Side-chain swaps in a nanobody directed at a Streptomyces polyketide cyclase

The target is a polyketide cyclase from Streptomyces.

Target sequence: MIPVNDKPLSKRTPEEVYASHGAALMAEDLDALAANFAEDAVIITPAGVRHGKDGARQNFTQLFSDLPQAEWDMKTTLFGGEILFLEWSATSAENNATHGVDTFVIRDGLIQAQTVRYALTPKSR

Starting nanobody, numbered sequentially rather than by an antibody scheme: QVQLQESGGGLVQPGGSLRLSCAASGFTVSTLGMSWVRQAPGEGREWVSSIFLGNGDTYYDDSVKGRFTIARDNVKNTLYLLMDSLKSDDTAVYYCTTWVVNPKTHHSRAVWGQGTQVTVSS

Co-folded model of the target and the binder:
């Protein structure tokens, strides 16, 4: 017998997507992170533009290399319709991140776009 | 503030079953959903399952779909993970977690329980 309580991801609200994103981020689970992105998502950082679930994996692989097992402080979390605005900092054994700023566009239960920028400061240099 | 405490872990044979519980207190309207995350010794953390508090929609990692069931008792403020057909790969510490947003300050953060050990061995 198959347990039947899964619903299509497309019915999630932006808040539900953010909660899922946060759980995946804390787990450092690249597959769970990528699952929240649309196949044609656009992801923009100061390093350039990446696309889709593979683009998300690439960006989060870099993030976890920079900030392994980070403690996240999401200083500002604001929803405006499809838009999520984040301000954040993070601490880790390798680096700290300051002045983190993300904007997400969340539609149809998936992240359609993300911009993200933060400054790295080495922890022990 | 939100506090989470897991229980129900233990030692079980392959093919066995367990029910994990996560007692939650201090909930706010900003708590959108709850999740189970697991971590095996020496490994990274792995998302297992989530339930959203509104309509109770549930989501599962493919590795546990069909074997695990997430459920919530709103009266007791308790999250459950019903685990059937357990395999050695399921051995881990299981945490319940939620992502909370403070409506006054707009801070958000993860809240974790202490974890409960599940060991599947022959």

The structures and binding effects reported here are computed predictions, not measurements.

1. F52M, in CDR2, ranks about level with the starting design. Methionine lies against target helix residues E16 and A19 as phenylalanine does, so a flexible nonpolar chain appears able to stand in for the ring. Elsewhere, binder W47 loses its contact with target A32. The starting design remains the running best.

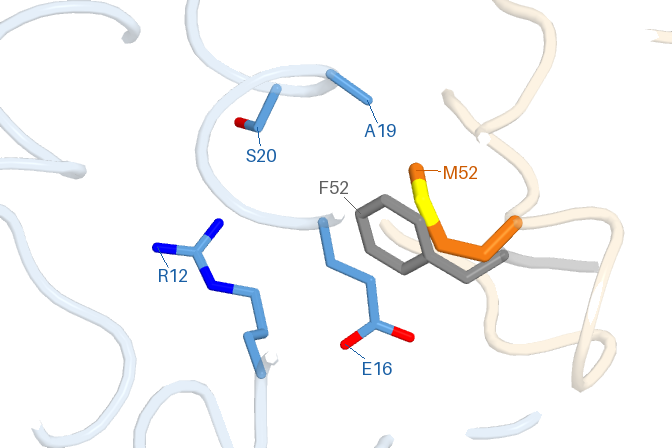
F52M beside target R12, E16, A19 and S20, with the old side chain in gray, the new one in orange and target residues in blue. Throughout, dashed lines are the polar contacts of just the one model drawn; the discussion ignores those that don't recur across predictions.

2. W99L, in CDR3, leaves predicted affinity essentially unchanged. The tryptophan hydrogen-bonds to target Y18 and rests against target Y18, G22, M26 and M74. The smaller leucine cannot be placed reliably, so the contacts do not explain why giving up such a well-connected ring costs so little. The running best keeps W99.

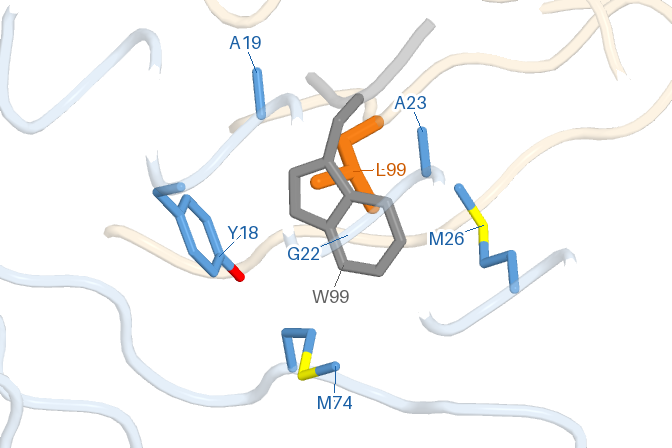
W99L with target Y18, A19, G22, A23, M26 and M74.

3. S50I, in CDR2, ranks far higher than the running best. Serine has no lasting contact with the target, whereas isoleucine reaches target A19. The likely benefit is that a larger, nonpolar side chain fills space over the alanine methyl group and shields it from water. A hydrogen bond from binder R45 to target Q69 is lost along the way. S50I is carried forward.

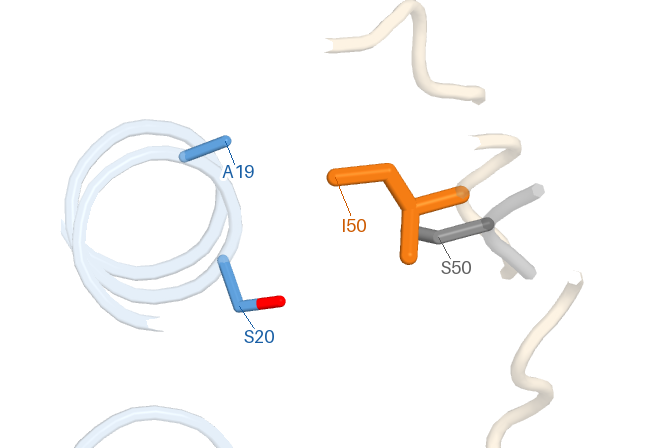
S50I next to target A19 and S20.

4. With S108Q, in CDR3, predicted affinity rises. Both residues pair backbone to backbone with target strand residue M74 and hydrogen-bond to target T77, although glutamine gives up the serine's bond to target Y18. The surroundings also shift: binder R109 gains a salt bridge with target D73, binder Y59 a hydrogen bond to target E16, and binder L32 a contact with target A19, while binder H106 lets go of target T77 and L78. The longer polar side chain may hold T77 while allowing the loop to settle more favorably. S108Q joins S50I in the running best.

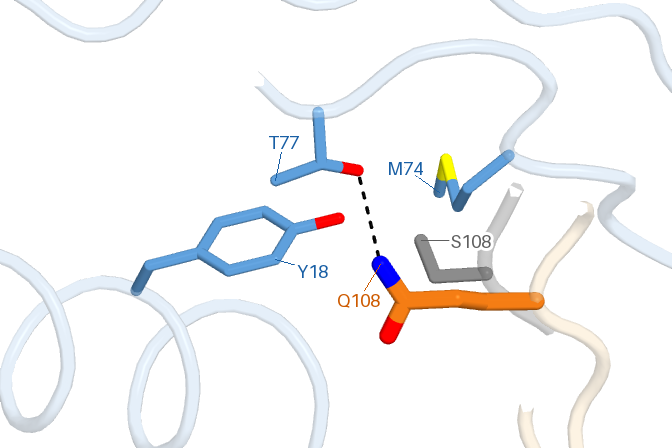
S108Q with target Y18, M74 and T77.

5. F52M, now made alongside S50I + S108Q, gives a better predicted binder than the running best. Methionine again covers the same target residues as phenylalanine, E16 and A19, and binder framework residue T69 picks up a contact with target I2. The local contacts do not explain why a swap that is neutral in variant 1 helps here. One possibility is that the flexible chain fits better beside binder I50, which also touches target A19. The swap is kept.

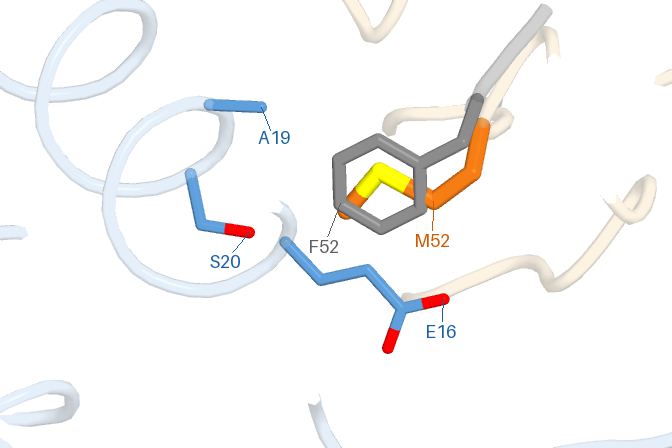
F52M with target E16, A19 and S20.

6. T31S, in CDR1, makes no appreciable difference to the ranking. Neither side chain holds a stable contact with the target, so the removed methyl group probably has little role in binding. The contact between binder T69 and target I2 disappears without evident cost, which suggests that it contributes little. The swap is not adopted.

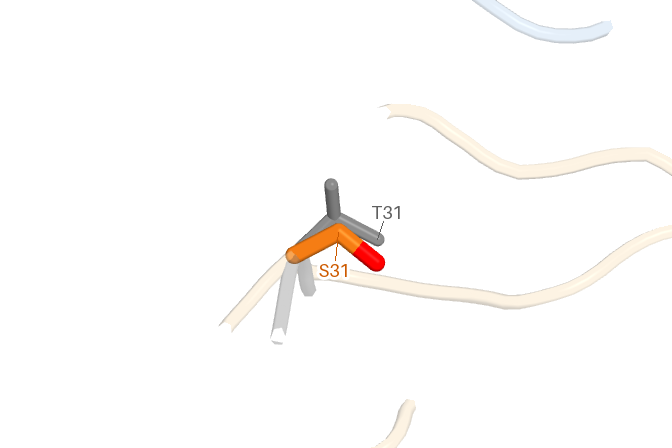
T31S, with no target residue near enough to be shown.

7. Predicted affinity falls sharply with T98N, at the base of CDR3. Threonine only grazes target M26, asparagine makes no persistent target contact, and binder T69 parts from target I2. These changes seem too small to explain the drop. The branched threonine may instead support the shape of the loop, where its binder neighbors T97 and W99 both meet target M26. T98 stays.

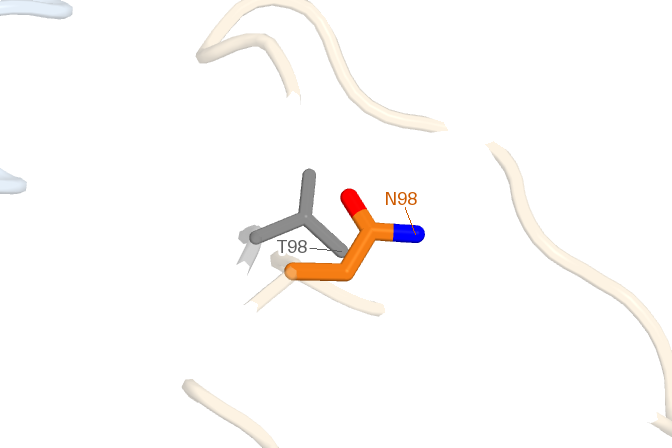
T98N, with no target residue within drawing range.

8. The CDR3 variant Q108Y is predicted to bind more weakly than the running best. Tyrosine preserves the backbone pairing with target M74 but loses the hydrogen bond to target T77. It has a hydroxyl group of its own, but the rigid ring presumably cannot put that group where the bond requires it. Glutamine is retained.

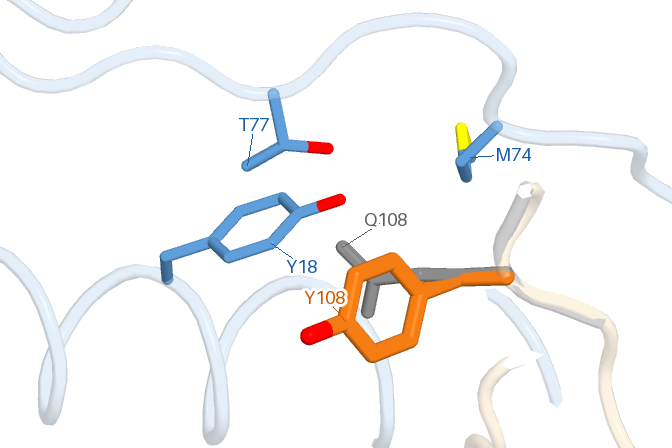
Q108Y beside target Y18, M74 and T77.

9. D57H, in CDR2, ranks about the same as the running best. Aspartate forms a salt bridge with target K7 but also sits near the like charge of target E16. Histidine still leans on K7 and exchanges the salt bridge for a hydrogen bond to E16. In addition, binder T58 gains a backbone-to-backbone bond with target N5, and binder T69 leaves target I2. The gains and losses plausibly cancel, and D57 remains.

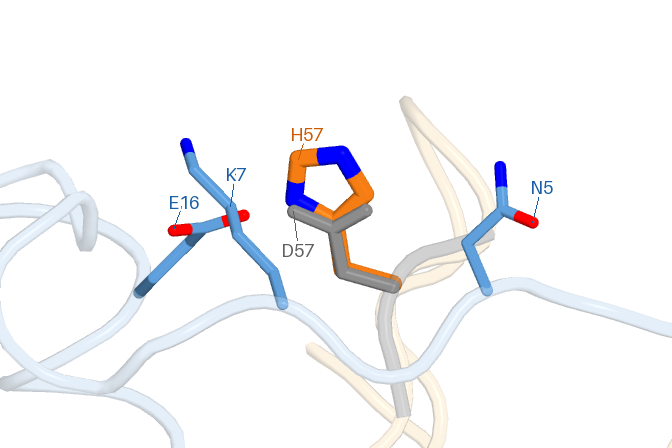
D57H among target N5, K7 and E16.

10. G33L, in CDR1, yields a much poorer predicted binder. Glycine lies just within reach of target A19, and the leucine has no dependable modelled position, so its contacts are unknown. A reasonable inference is that there is no room for a bulky side chain here, since binder L32, I50 and M52 already gather around that alanine. The swap is discarded.

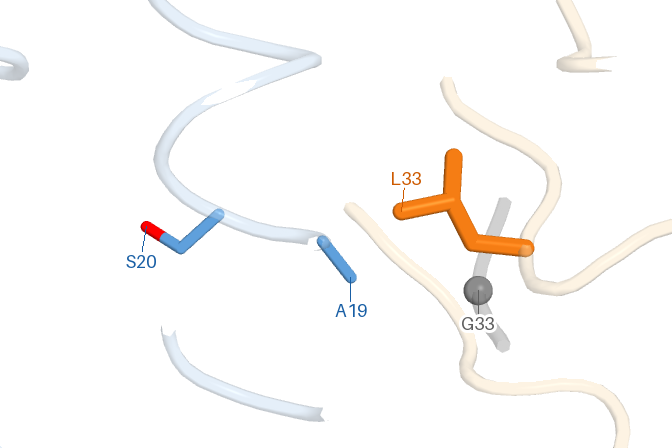
G33L near target A19 and S20.

11. M52N, in CDR2, ranks far lower than the running best. Asparagine still touches target E16 but no longer covers target A19, and binder T69 loses target I2. Both phenylalanine and methionine reach A19, so the shorter, polar amide probably leaves a nonpolar patch poorly covered and may itself be costly to bury. M52 is retained.

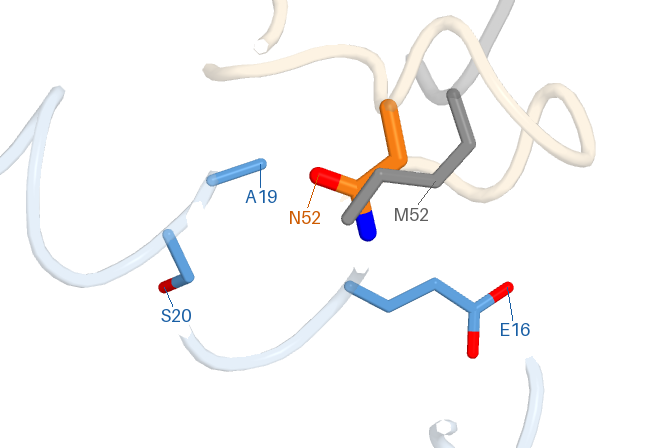
M52N with target E16, A19 and S20.

12. With T98F, in CDR3, the nanobody is predicted to bind much more weakly. The large ring finds no stable target contact to replace the threonine's glancing touch on target M26, and no other contact changes. The interface contacts therefore do not account for the size of the loss. As with asparagine, a disturbed loop base is a possible cause. The running best is unchanged.

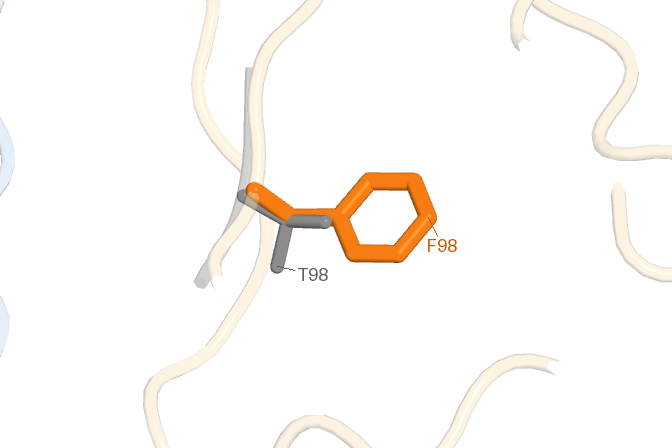
T98F, with no target residue close enough to appear.

13. S35N, in CDR1, has little effect on predicted affinity. Serine only brushes target A23, while the longer asparagine rests against it; binder T69 meanwhile loses target I2. Setting a polar amide against a methyl group probably earns little, so the closer contact need not be an advantage. The swap is not carried forward.

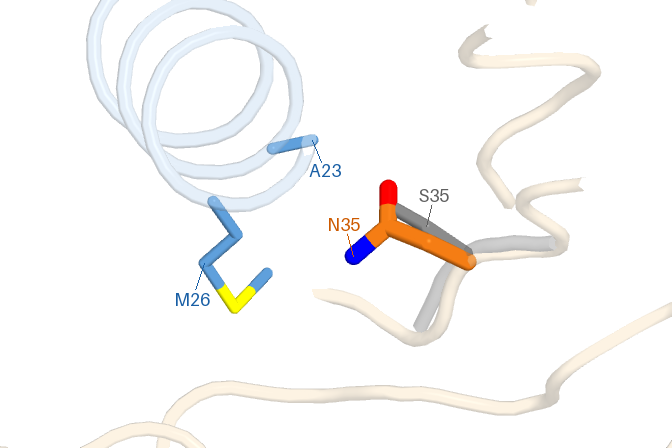
S35N beside target A23 and M26.

14. Q108A, in CDR3, lowers predicted affinity by a wide margin. Alanine keeps the backbone bond to target M74 and nestles against that residue, but its side chain cannot hydrogen-bond to target T77. Target D73 loses both its salt bridge with binder R109 and its packing with binder H107, and binder T69 leaves target I2. Binder H106 regains its backbone bond to target T77 and its contact with target L78, apparently without making up for the lost polar interactions. Q108 stays.

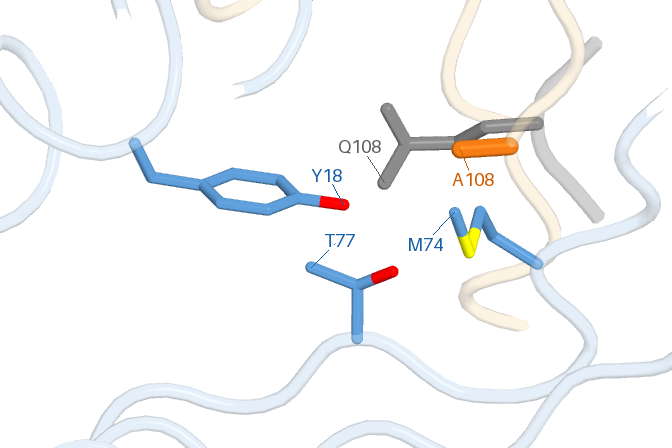
Q108A with target Y18, M74 and T77.

15. Q108V, at the same CDR3 position, is a far poorer predicted binder than the running best. Valine keeps the backbone pairing and lies against target M74 and T77, but the hydrogen bond to T77 is gone. Binder H107 also loses its hydrogen bond and packing with target D73. Nonpolar contact seems a weak substitute for polar bonding along this strand, although the contacts do not settle how much of the drop comes from T77 and how much from D73. The swap is dropped.

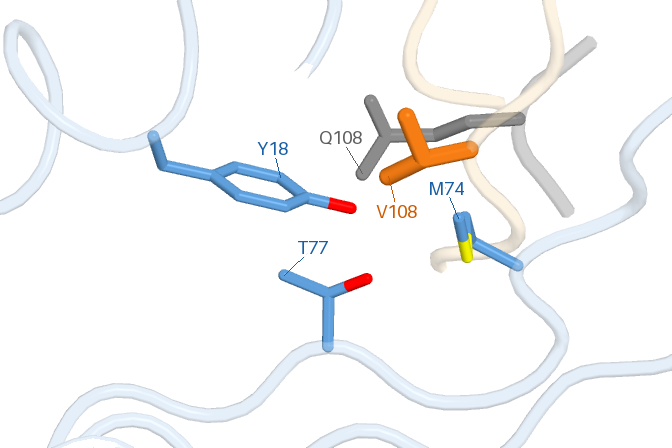
Q108V next to target Y18, M74 and T77.

16. Y59Q, in CDR2, ranks on a par with the running best. Tyrosine spreads across target K7, L9 and R12, whereas glutamine touches only R12 and adds a hydrogen bond to it. The binder T69 contact with target I2 is also lost. The new bond, well suited to an arginine partner, may offset the smaller packing surface. The running best keeps Y59.

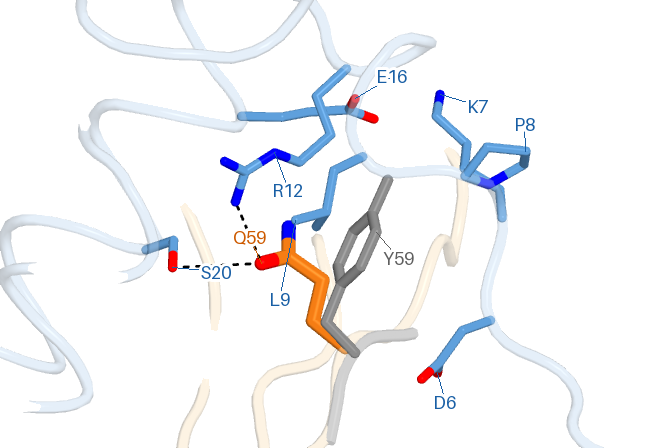
Y59Q with nearby target residues, including K7, L9, R12 and E16.

17. T98H, in CDR3, ranks far below the running best. Histidine loses the threonine's marginal contact with target M26 and forms no stable replacement, while binder T69 separates from target I2. Again the contacts explain little. An amide, a nonpolar ring and a polar ring all fare badly here, which suggests that the binder itself depends on the size or branching of threonine. T98 is retained.

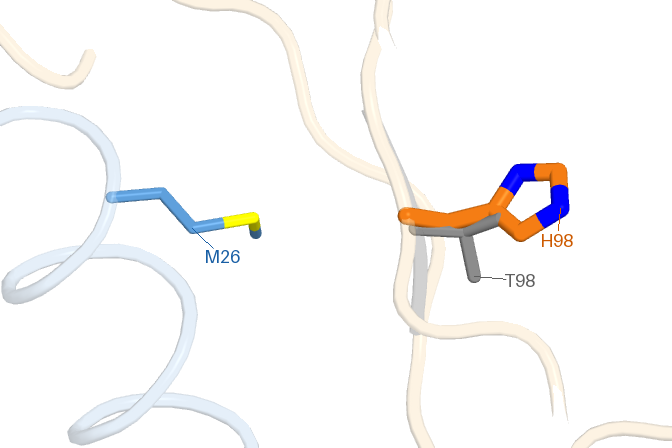
T98H with target M26.

The best design overall is variant 5, which carries S50I + M52 in place of F52 + S108Q. It ranks far higher than the starting nanobody, and its interface is predicted with confidence.

Final sequence: QVQLQESGGGLVQPGGSLRLSCAASGFTVSTLGMSWVRQAPGEGREWVSIIMLGNGDTYYDDSVKGRFTIARDNVKNTLYLLMDSLKSDDTAVYYCTTWVVNPKTHHQRAVWGQGTQVTVSS

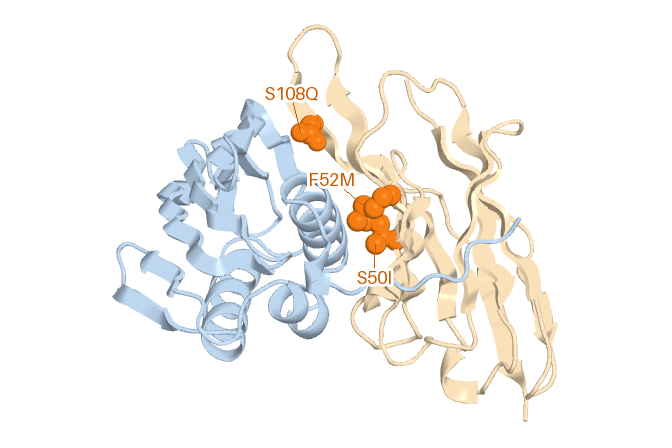
The final complex, with the target in pale blue, the binder in pale orange and the side chains changed by S50I + F52M + S108Q as orange spheres.

The predictions favor a binder that covers the target helix around A19 with nonpolar side chains. Isoleucine at binder position 50 gives the largest predicted gain. Methionine at position 52 improves on phenylalanine in the design that already has I50 and Q108, whereas a short polar asparagine there is strongly disfavored. Along the target strand from D73 to T77, the preference is polar. Binder position 108 pairs with the backbone of target M74 in every variant, but does best with glutamine, which also hydrogen-bonds to target T77 while binder H107 and R109 engage target D73.

The rest of the modelled interface rests on binder T97, W99, A110 and W112 around target M26, on binder framework residues V37, R45 and W47 along the target stretch from A23 to A32, and on binder D57, T58, Y59 and K65 against the target's N-terminal segment. Most of these positions are untested. The swaps W99L, D57H and Y59Q are roughly neutral, as are T31S and S35N, so extensive contact alone does not show that a residue is essential.

Conversely, positions with almost no target contact can be demanding. The predictions favor keeping binder G33 and T98, and they argue against a bulky residue such as leucine at 33, an amide or ring at 98, the loss of nonpolar cover at 52, and any of the tested side chains at 108 that give up the hydrogen bond to target T77.